# Nanobody edits against a cupin type-2 domain protein

The target is a cupin type-2 domain-containing protein, and the sequence here may be just one domain of it. Its binding site spans strands and loops, mixing hydrophobic side chains with polar and charged ones.

Target sequence: MKEFPKFMRSERNHINASQQNTKDIDGYYFEGNDGSQMAFWTSYADRDSKEQIHEFDEYTVCVEGEYVEIFNGVEHVLKPGEEVFVPKGTPHHGRVKAGTRTIHCFGGKRIDQ

Starting nanobody: QLQLVESGGGLVQPGGSLRLSCEASGFTVSSNIMGWYRQAPGKQRELVAFILSDDKTYYADSVKGRFTISRDNAKNTVYLQMNSLRPEDTAIYYCAKIPRNRGGSFGDYEPYWGKGTPVTVSS

The predicted pose of the binder on its target:
Amino acid sequence: MKEFPKFMRSERNHINASQQNTKDIDGYYFEGNDGSQMAFWTSYADRDSKEQIHEFDEYTVCVEGEYVEIFNGVEHVLKPGEEVFVPKGTPHHGRVKAGTRTIHCFGGKRIDQ
Amino acid sequence: QLQLVESGGGLVQPGGSLRLSCEASGFTVSSNIMGWYRQAPGKQRELVAFILSDDKTYYADSVKGRFTISRDNAKNTVYLQMNSLRPEDTAIYYCAKIPRNRGGSFGDYEPYWGKGTPVTVSS
């Protein structure tokens, strides 16, 4: 499919562009009772991110396109259906091709209201 | 008003030790990711060590086993103990408040930097 289903794209759960510092990414998120979050991103442009450090674990699955997670000197290239785990406190950055859809799961609060 | 004031830099012989200090004001070091970066002449600023709000610590491979980051929450101060110093450790060392990230590969937040304290390791 070319985009996430409508029920996943609720305006209440829309990730504001200012929270991503870019308009090239469209995303929605859900929060569990334990404070963990799951976010569903569509990237409309090729992008390299700056290095990040999280105080929680991150799990990422590529559902369409190509996503690259870079940490510990290794490029982890994800095709559709492939996954990567980034432990808490690991400096990392990413690379994404336009048209890529990913699911990012966080063991903590990544998205603020 | 956020401020980070580094001190403790200087000239030291190879194999020597220095302890860098970073006094913070305008925020609480215990509630933030705090780190040390360094920049040698002609090179990019690089992450040296950082400490999470739960006191977990991380180090670049080039300094692991020789440097120790710590903090004193009562003094709102972060330290970098540098032992077994080498000429390649020569750089300006910057204390940093690393902002709470908005996650993954798409975040673009910059650390808040101190003014730096120079360290020279030479004979």

All structures and binding changes are computed, and none is confirmed by measurement. Each candidate makes one edit to the current lead, initially the starting nanobody. Numbering is sequential along each chain and follows no antibody scheme.

## I33T

In CDR1, the binder's I33 rests against target I53 and E55. With threonine in its place, predicted binding worsens. The candidate has no reliable pose, but a smaller, more polar side chain probably covers I53 less well.

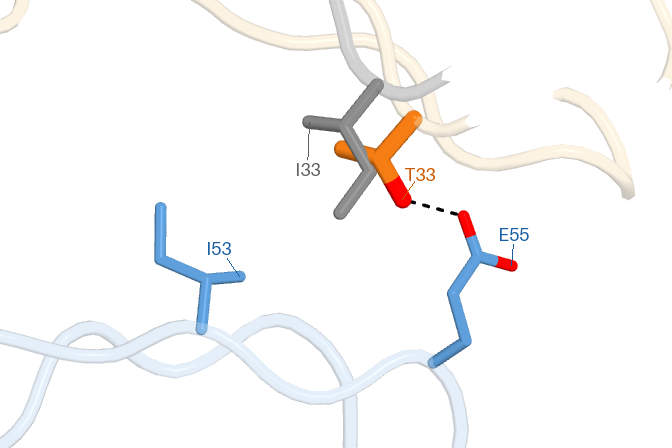
I33T beside target I53 and E55, with the old side chain gray, the new one orange and target residues blue. The close-ups each come from a single predicted structure, whose polar contacts are dashed; the discussion ignores those that don't recur across predictions.

## L52Y

L52, in the binder's CDR2, lies against target E55 and K88. Consider L52Y, which tends to worsen modelled binding. Its contacts are uncertain, though the rigid ring may be too bulky for the space leucine occupies.

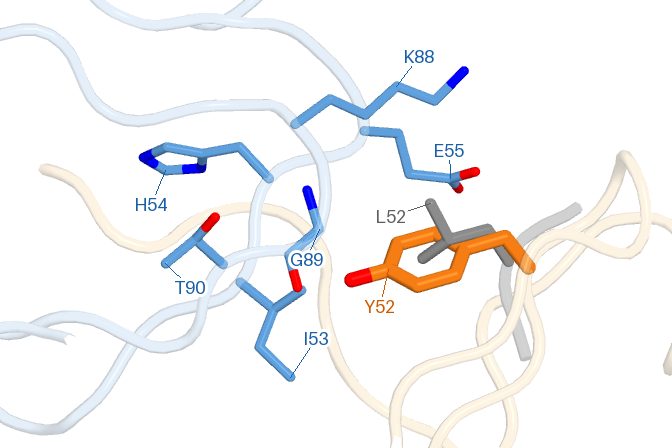
L52Y laid onto the earlier design's pose, near target I53, E55 and K88.

## Y58I

The binder's Y58, also in CDR2, touches target G89 and hydrogen-bonds to the K88 backbone. Y58I is expected to make the binder inferior to the current lead. No dependable placement emerges, but isoleucine has neither the flat ring nor the hydroxyl, and either loss could matter.

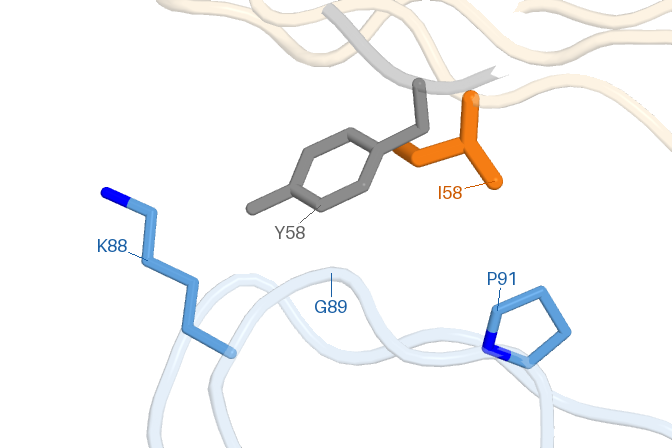
Y58I with target K88, G89 and P91.

## D54E

CDR2 residue D54 forms a salt bridge with target K88. D54E weakens predicted binding. The bound arrangement is unresolved; since the charge is unchanged, the extra methylene may put the carboxylate out of position.

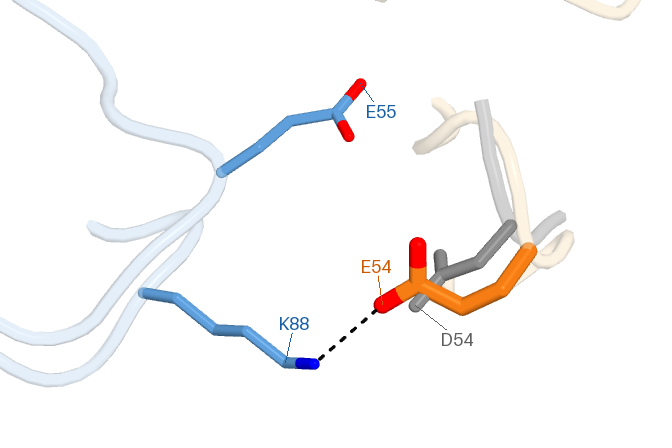
D54E near target E55 and K88.

## N101L

In CDR3, the binder's N101 sits against target Q52. In silico, the N101L candidate's affinity declines relative to the current lead. Leucine's contacts cannot be assigned, but a hydrocarbon side chain plausibly suits these polar surroundings less well than an amide.

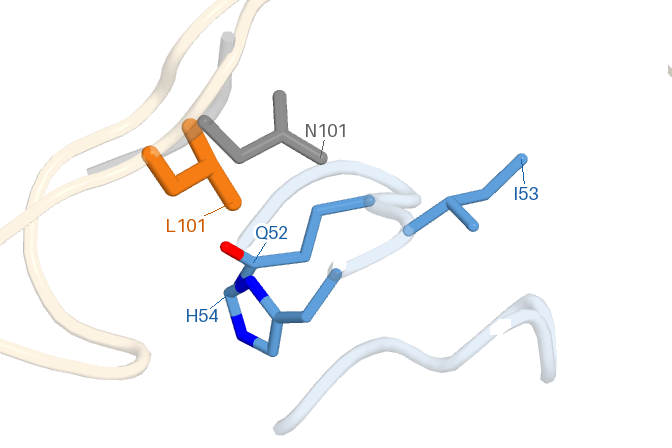
N101L alongside target Q52, I53 and H54.

## G107M

The backbone of CDR3 residue G107 hydrogen-bonds to target Q52. Under G107M, computed binding is impaired. The model settles on no clear pose. Methionine may crowd the site or disfavor a loop shape that glycine adopts easily.

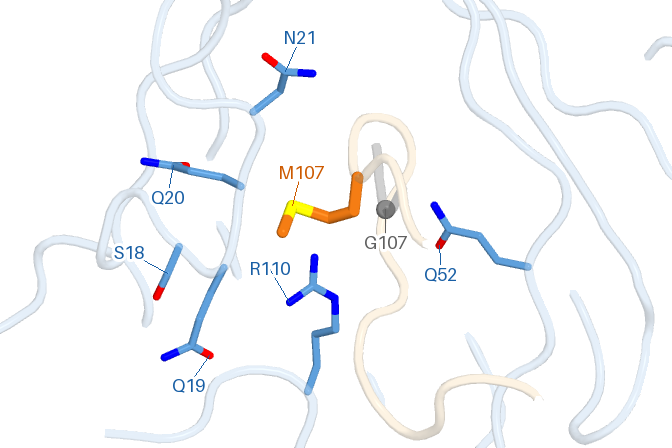
G107M among target residues including Q19, Q52 and R110.

## G104Y

G104 in CDR3 only grazes the target, around Q52, H54 and R110 among others. When it becomes tyrosine, predicted binding holds. The pose shifts, and the Y104 backbone hydrogen-bonds to that of target S18. The complex seems to accommodate the ring without net benefit, and the edit is not kept.

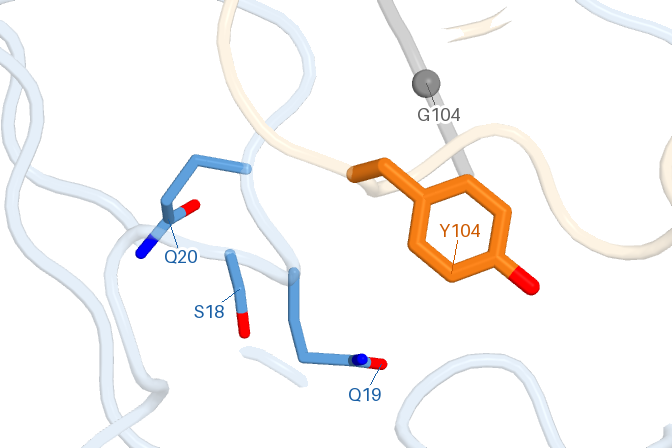
G104Y near target S18, Q19 and Q20, with the old binder laid onto the new pose.

## Y58L

Leucine now replaces the binder's Y58, which meets target G89 and the K88 backbone. This edit tends to worsen modelled binding. As with isoleucine, no trustworthy pose results. Together the two suggest that hydrophobicity alone is insufficient, and that tyrosine's flat face or reach suits this target loop.

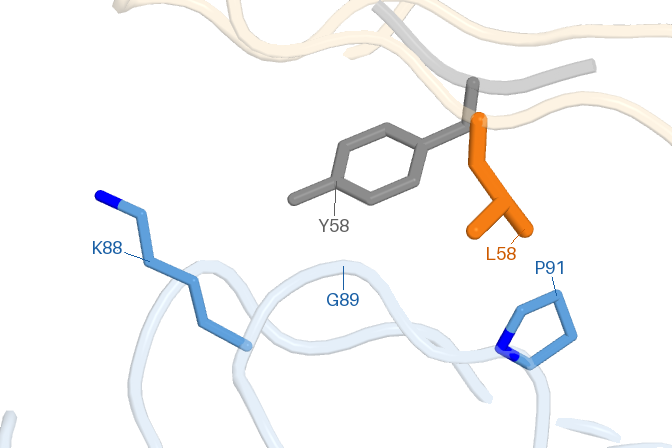
Y58L with target K88, G89 and P91.

## R102D

CDR3 residue R102 lies against target D112 in a salt bridge, while its backbone hydrogen-bonds to target R110. R102D is expected to leave the binder on par with the current lead.

D102 keeps the backbone bond, forms a salt bridge with R110 and touches target Q52. The binder's G103 and G104 gain backbone bonds to target Q19, as does S105 to Q52. With both charges available on the target, one pairing apparently substitutes for the other. The lead retains arginine.

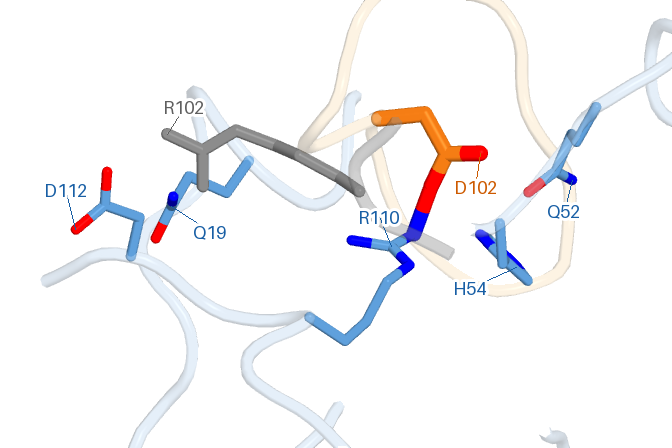
R102D with target Q19, Q52, R110 and D112.

## G104N

Asparagine replaces the binder's G104, which has only glancing contact with the target. The candidate's computed affinity is about level with the current lead's. N104 merely brushes target Q19, and the binder's R102 loses its salt bridge to target D112. Neither side chain tried here appears to add anything overall, and glycine stays.

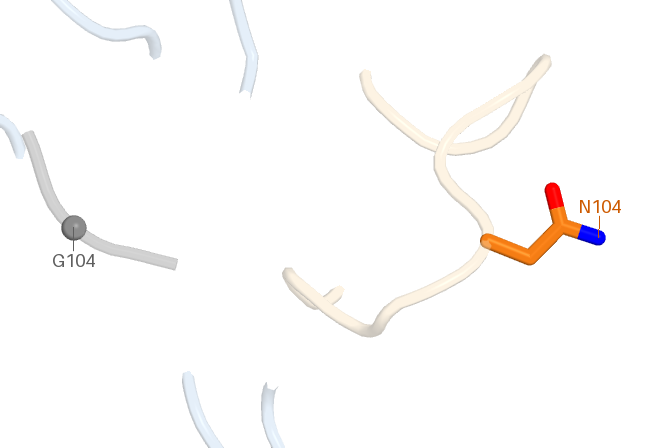
G104N with the old binder laid onto the new pose and no target residue close enough to draw.

## K56S

K56 in CDR2 makes no steady contact with the target. Under K56S, predicted binding is improved, and this candidate becomes the current lead.

S56 only skims target K88, so direct contacts do not explain the gain. One possibility is that removing a positive charge eases repulsion from K88, the salt-bridge partner of the binder's D54.

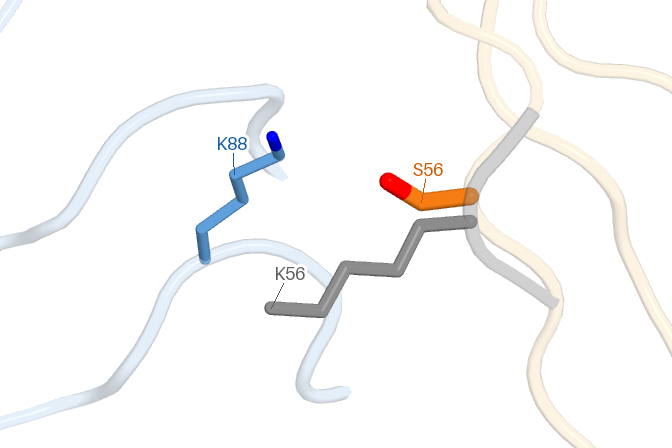
K56S next to target K88.

## E110W

The binder's E110, in CDR3, rests against target K50 and forms a salt bridge with it. With tryptophan here, predicted binding worsens sharply. The candidate cannot be placed reliably. Exchanging the lysine's acidic partner for a large neutral ring is the likely cost.

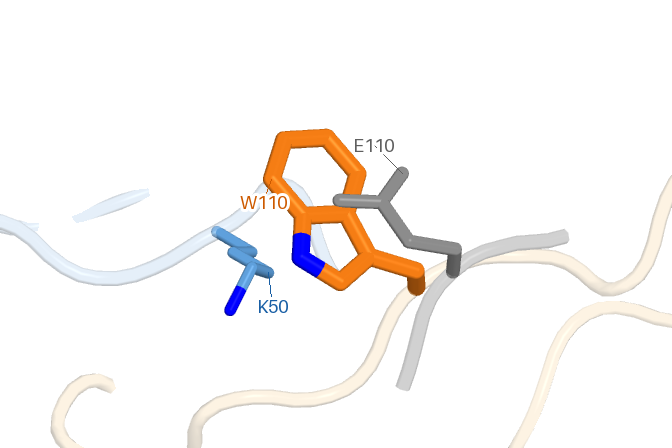
E110W next to target K50.

## R100F

R100 in CDR3 makes only faint contact with target I53, H54 and E55. Consider R100F, which is modelled to bind far more weakly. No clear pose emerges, and the sparse original contacts do not explain so large a loss. Arginine may supply attraction to E55 or support the shape of CDR3.

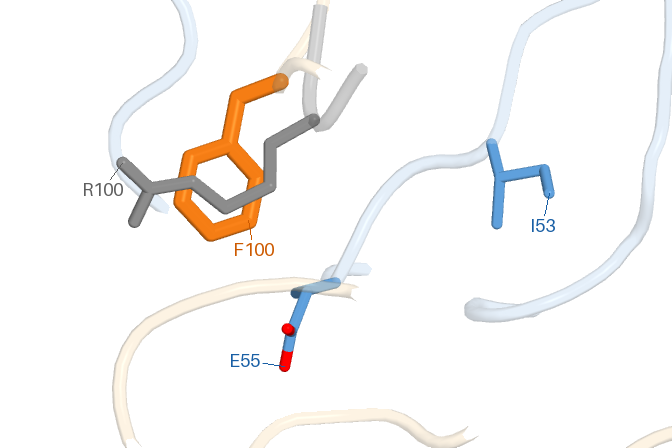
R100F near target I53 and E55.

## S105P

In the current lead, CDR3 residue S105 hydrogen-bonds through its backbone to target Q52. S105P is expected to make a superior binder, and it is carried forward with K56S.

P105 keeps that bond and nestles against target I25 and W41. Elsewhere, the binder's G107 gains a backbone-to-backbone bond with target K50, while Y58 loses its bond to target K88. Proline probably helps by covering a hydrophobic patch and stiffening the loop. The Y58 hydrogen bond appears dispensable in this setting.

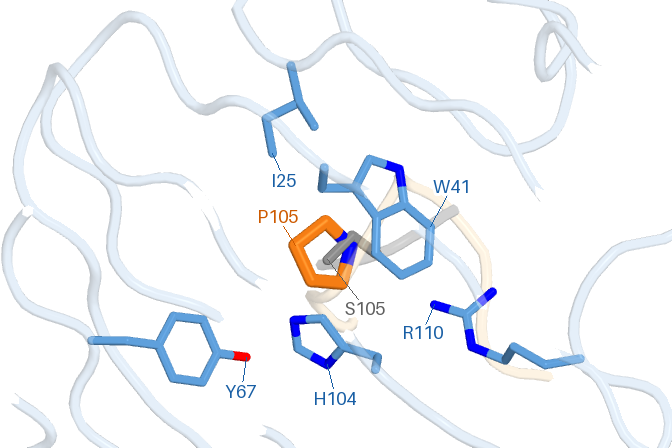
S105P with target I25, W41, Y67, H104 and R110.

## E110D

In the proline-containing lead, the binder's E110 touches target K50 without a salt bridge. E110D improves predicted binding and joins the lead.

D110 both touches K50 and forms the bridge, although the binder's N101 loses its packing against target H54 and R110. The shorter acid may position its charge better. Read alongside E110W, this suggests a preference for a compact, negative side chain.

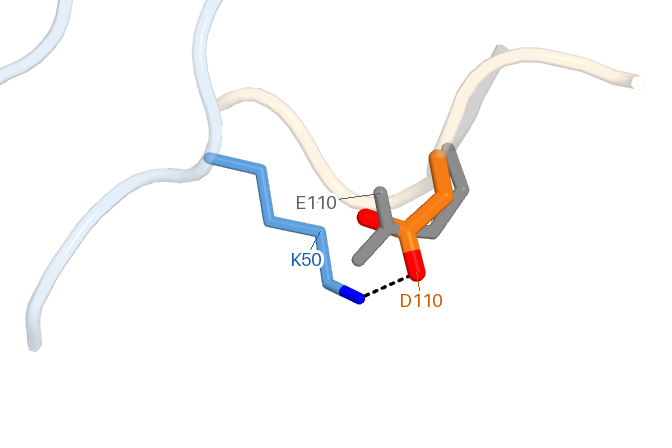
E110D next to target K50.

## G103N

The backbone of CDR3 residue G103 hydrogen-bonds to target W41. In silico, the G103N candidate's affinity improves over the current lead, and the edit is kept.

In place of the W41 bond, N103 contacts target A17, pairs its backbone with that of R110 and hydrogen-bonds to the D112 backbone. A small amide is well suited to exposed peptide groups and likely helps fasten CDR3 to this terminal stretch of the target.

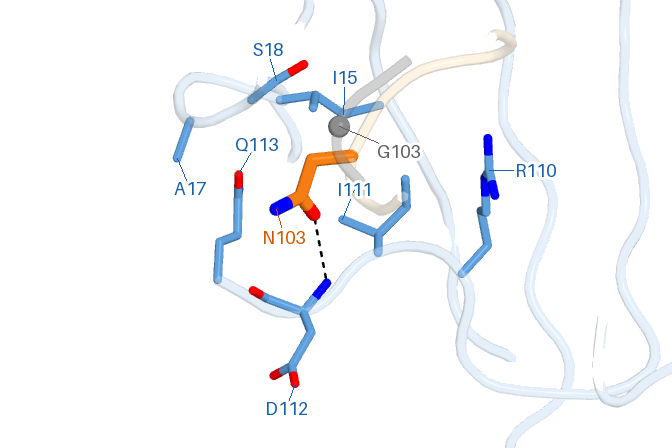
G103N among target residues including A17, R110 and D112.

## N101M

The binder's N101 now hydrogen-bonds through its backbone to target R110. Under N101M, computed binding is severely impaired, so asparagine stays.

M101 lies against target Q52 and R110 without that bond. The binder's N103 loses its contact with target A17 and its backbone pairing with R110, although Y58 regains its bond to target K88. As with leucine, a hydrophobic replacement seems ill suited, here perhaps because it unsettles the neighboring loop contacts.

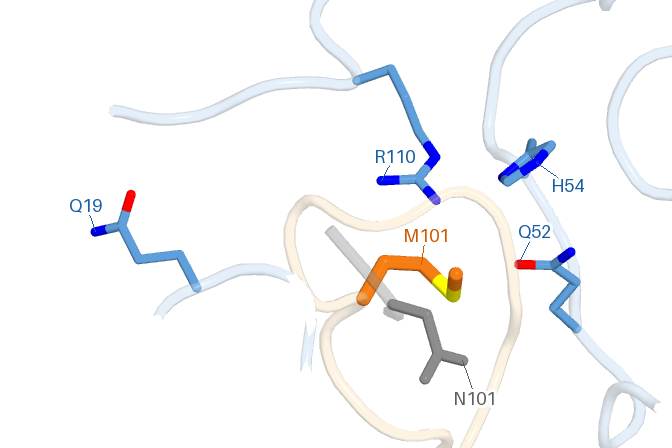
N101M with target Q19, Q52, H54 and R110.

## K56S, G103N, S105P and E110D together

The best design overall carries these four edits. It is predicted to bind far better than the starting nanobody, and its interface is modelled with confidence.

Final nanobody: QLQLVESGGGLVQPGGSLRLSCEASGFTVSSNIMGWYRQAPGKQRELVAFILSDDSTYYADSVKGRFTISRDNAKNTVYLQMNSLRPEDTAIYYCAKIPRNRNGPFGDYDPYWGKGTPVTVSS

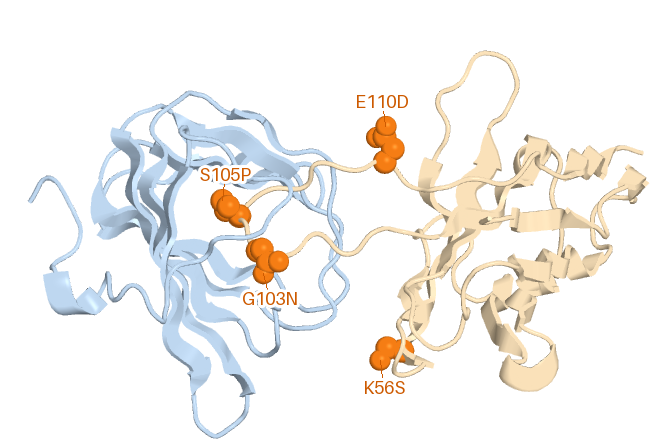
The whole final complex, with the target pale blue, the binder pale orange and side chains that differ from the start as orange spheres.

## What this target wants from a binder

Around target I53, E55 and K88 to P91, the predictions favor close packing by the binder's I33, L52 and Y58, a short acid at 54, and serine over lysine at 56. The binder's F50 and I98 add packing and S53 hydrogen-bonds to target E55, though no candidate tests them.

In CDR3, they favor proline at 105 against target I25 and W41, beside the untested F106, which reaches target Y67 and V96. Asparagines at 101 and 103 support hydrogen bonding around target R110, and glycine suits 107. Charges are complementary in the final model, where binder R100, R102, D108 and D110 pair with target E55, D112, R47 and K50, respectively. Binder positions 102 and 104 tolerate the replacements tried.

The predictions argue against threonine at binder position 33, aliphatic replacements at 58, and added bulk at 52, 54 or 107. The largest predicted losses come from hydrophobic side chains replacing polar or charged ones at 100, 101 and 110.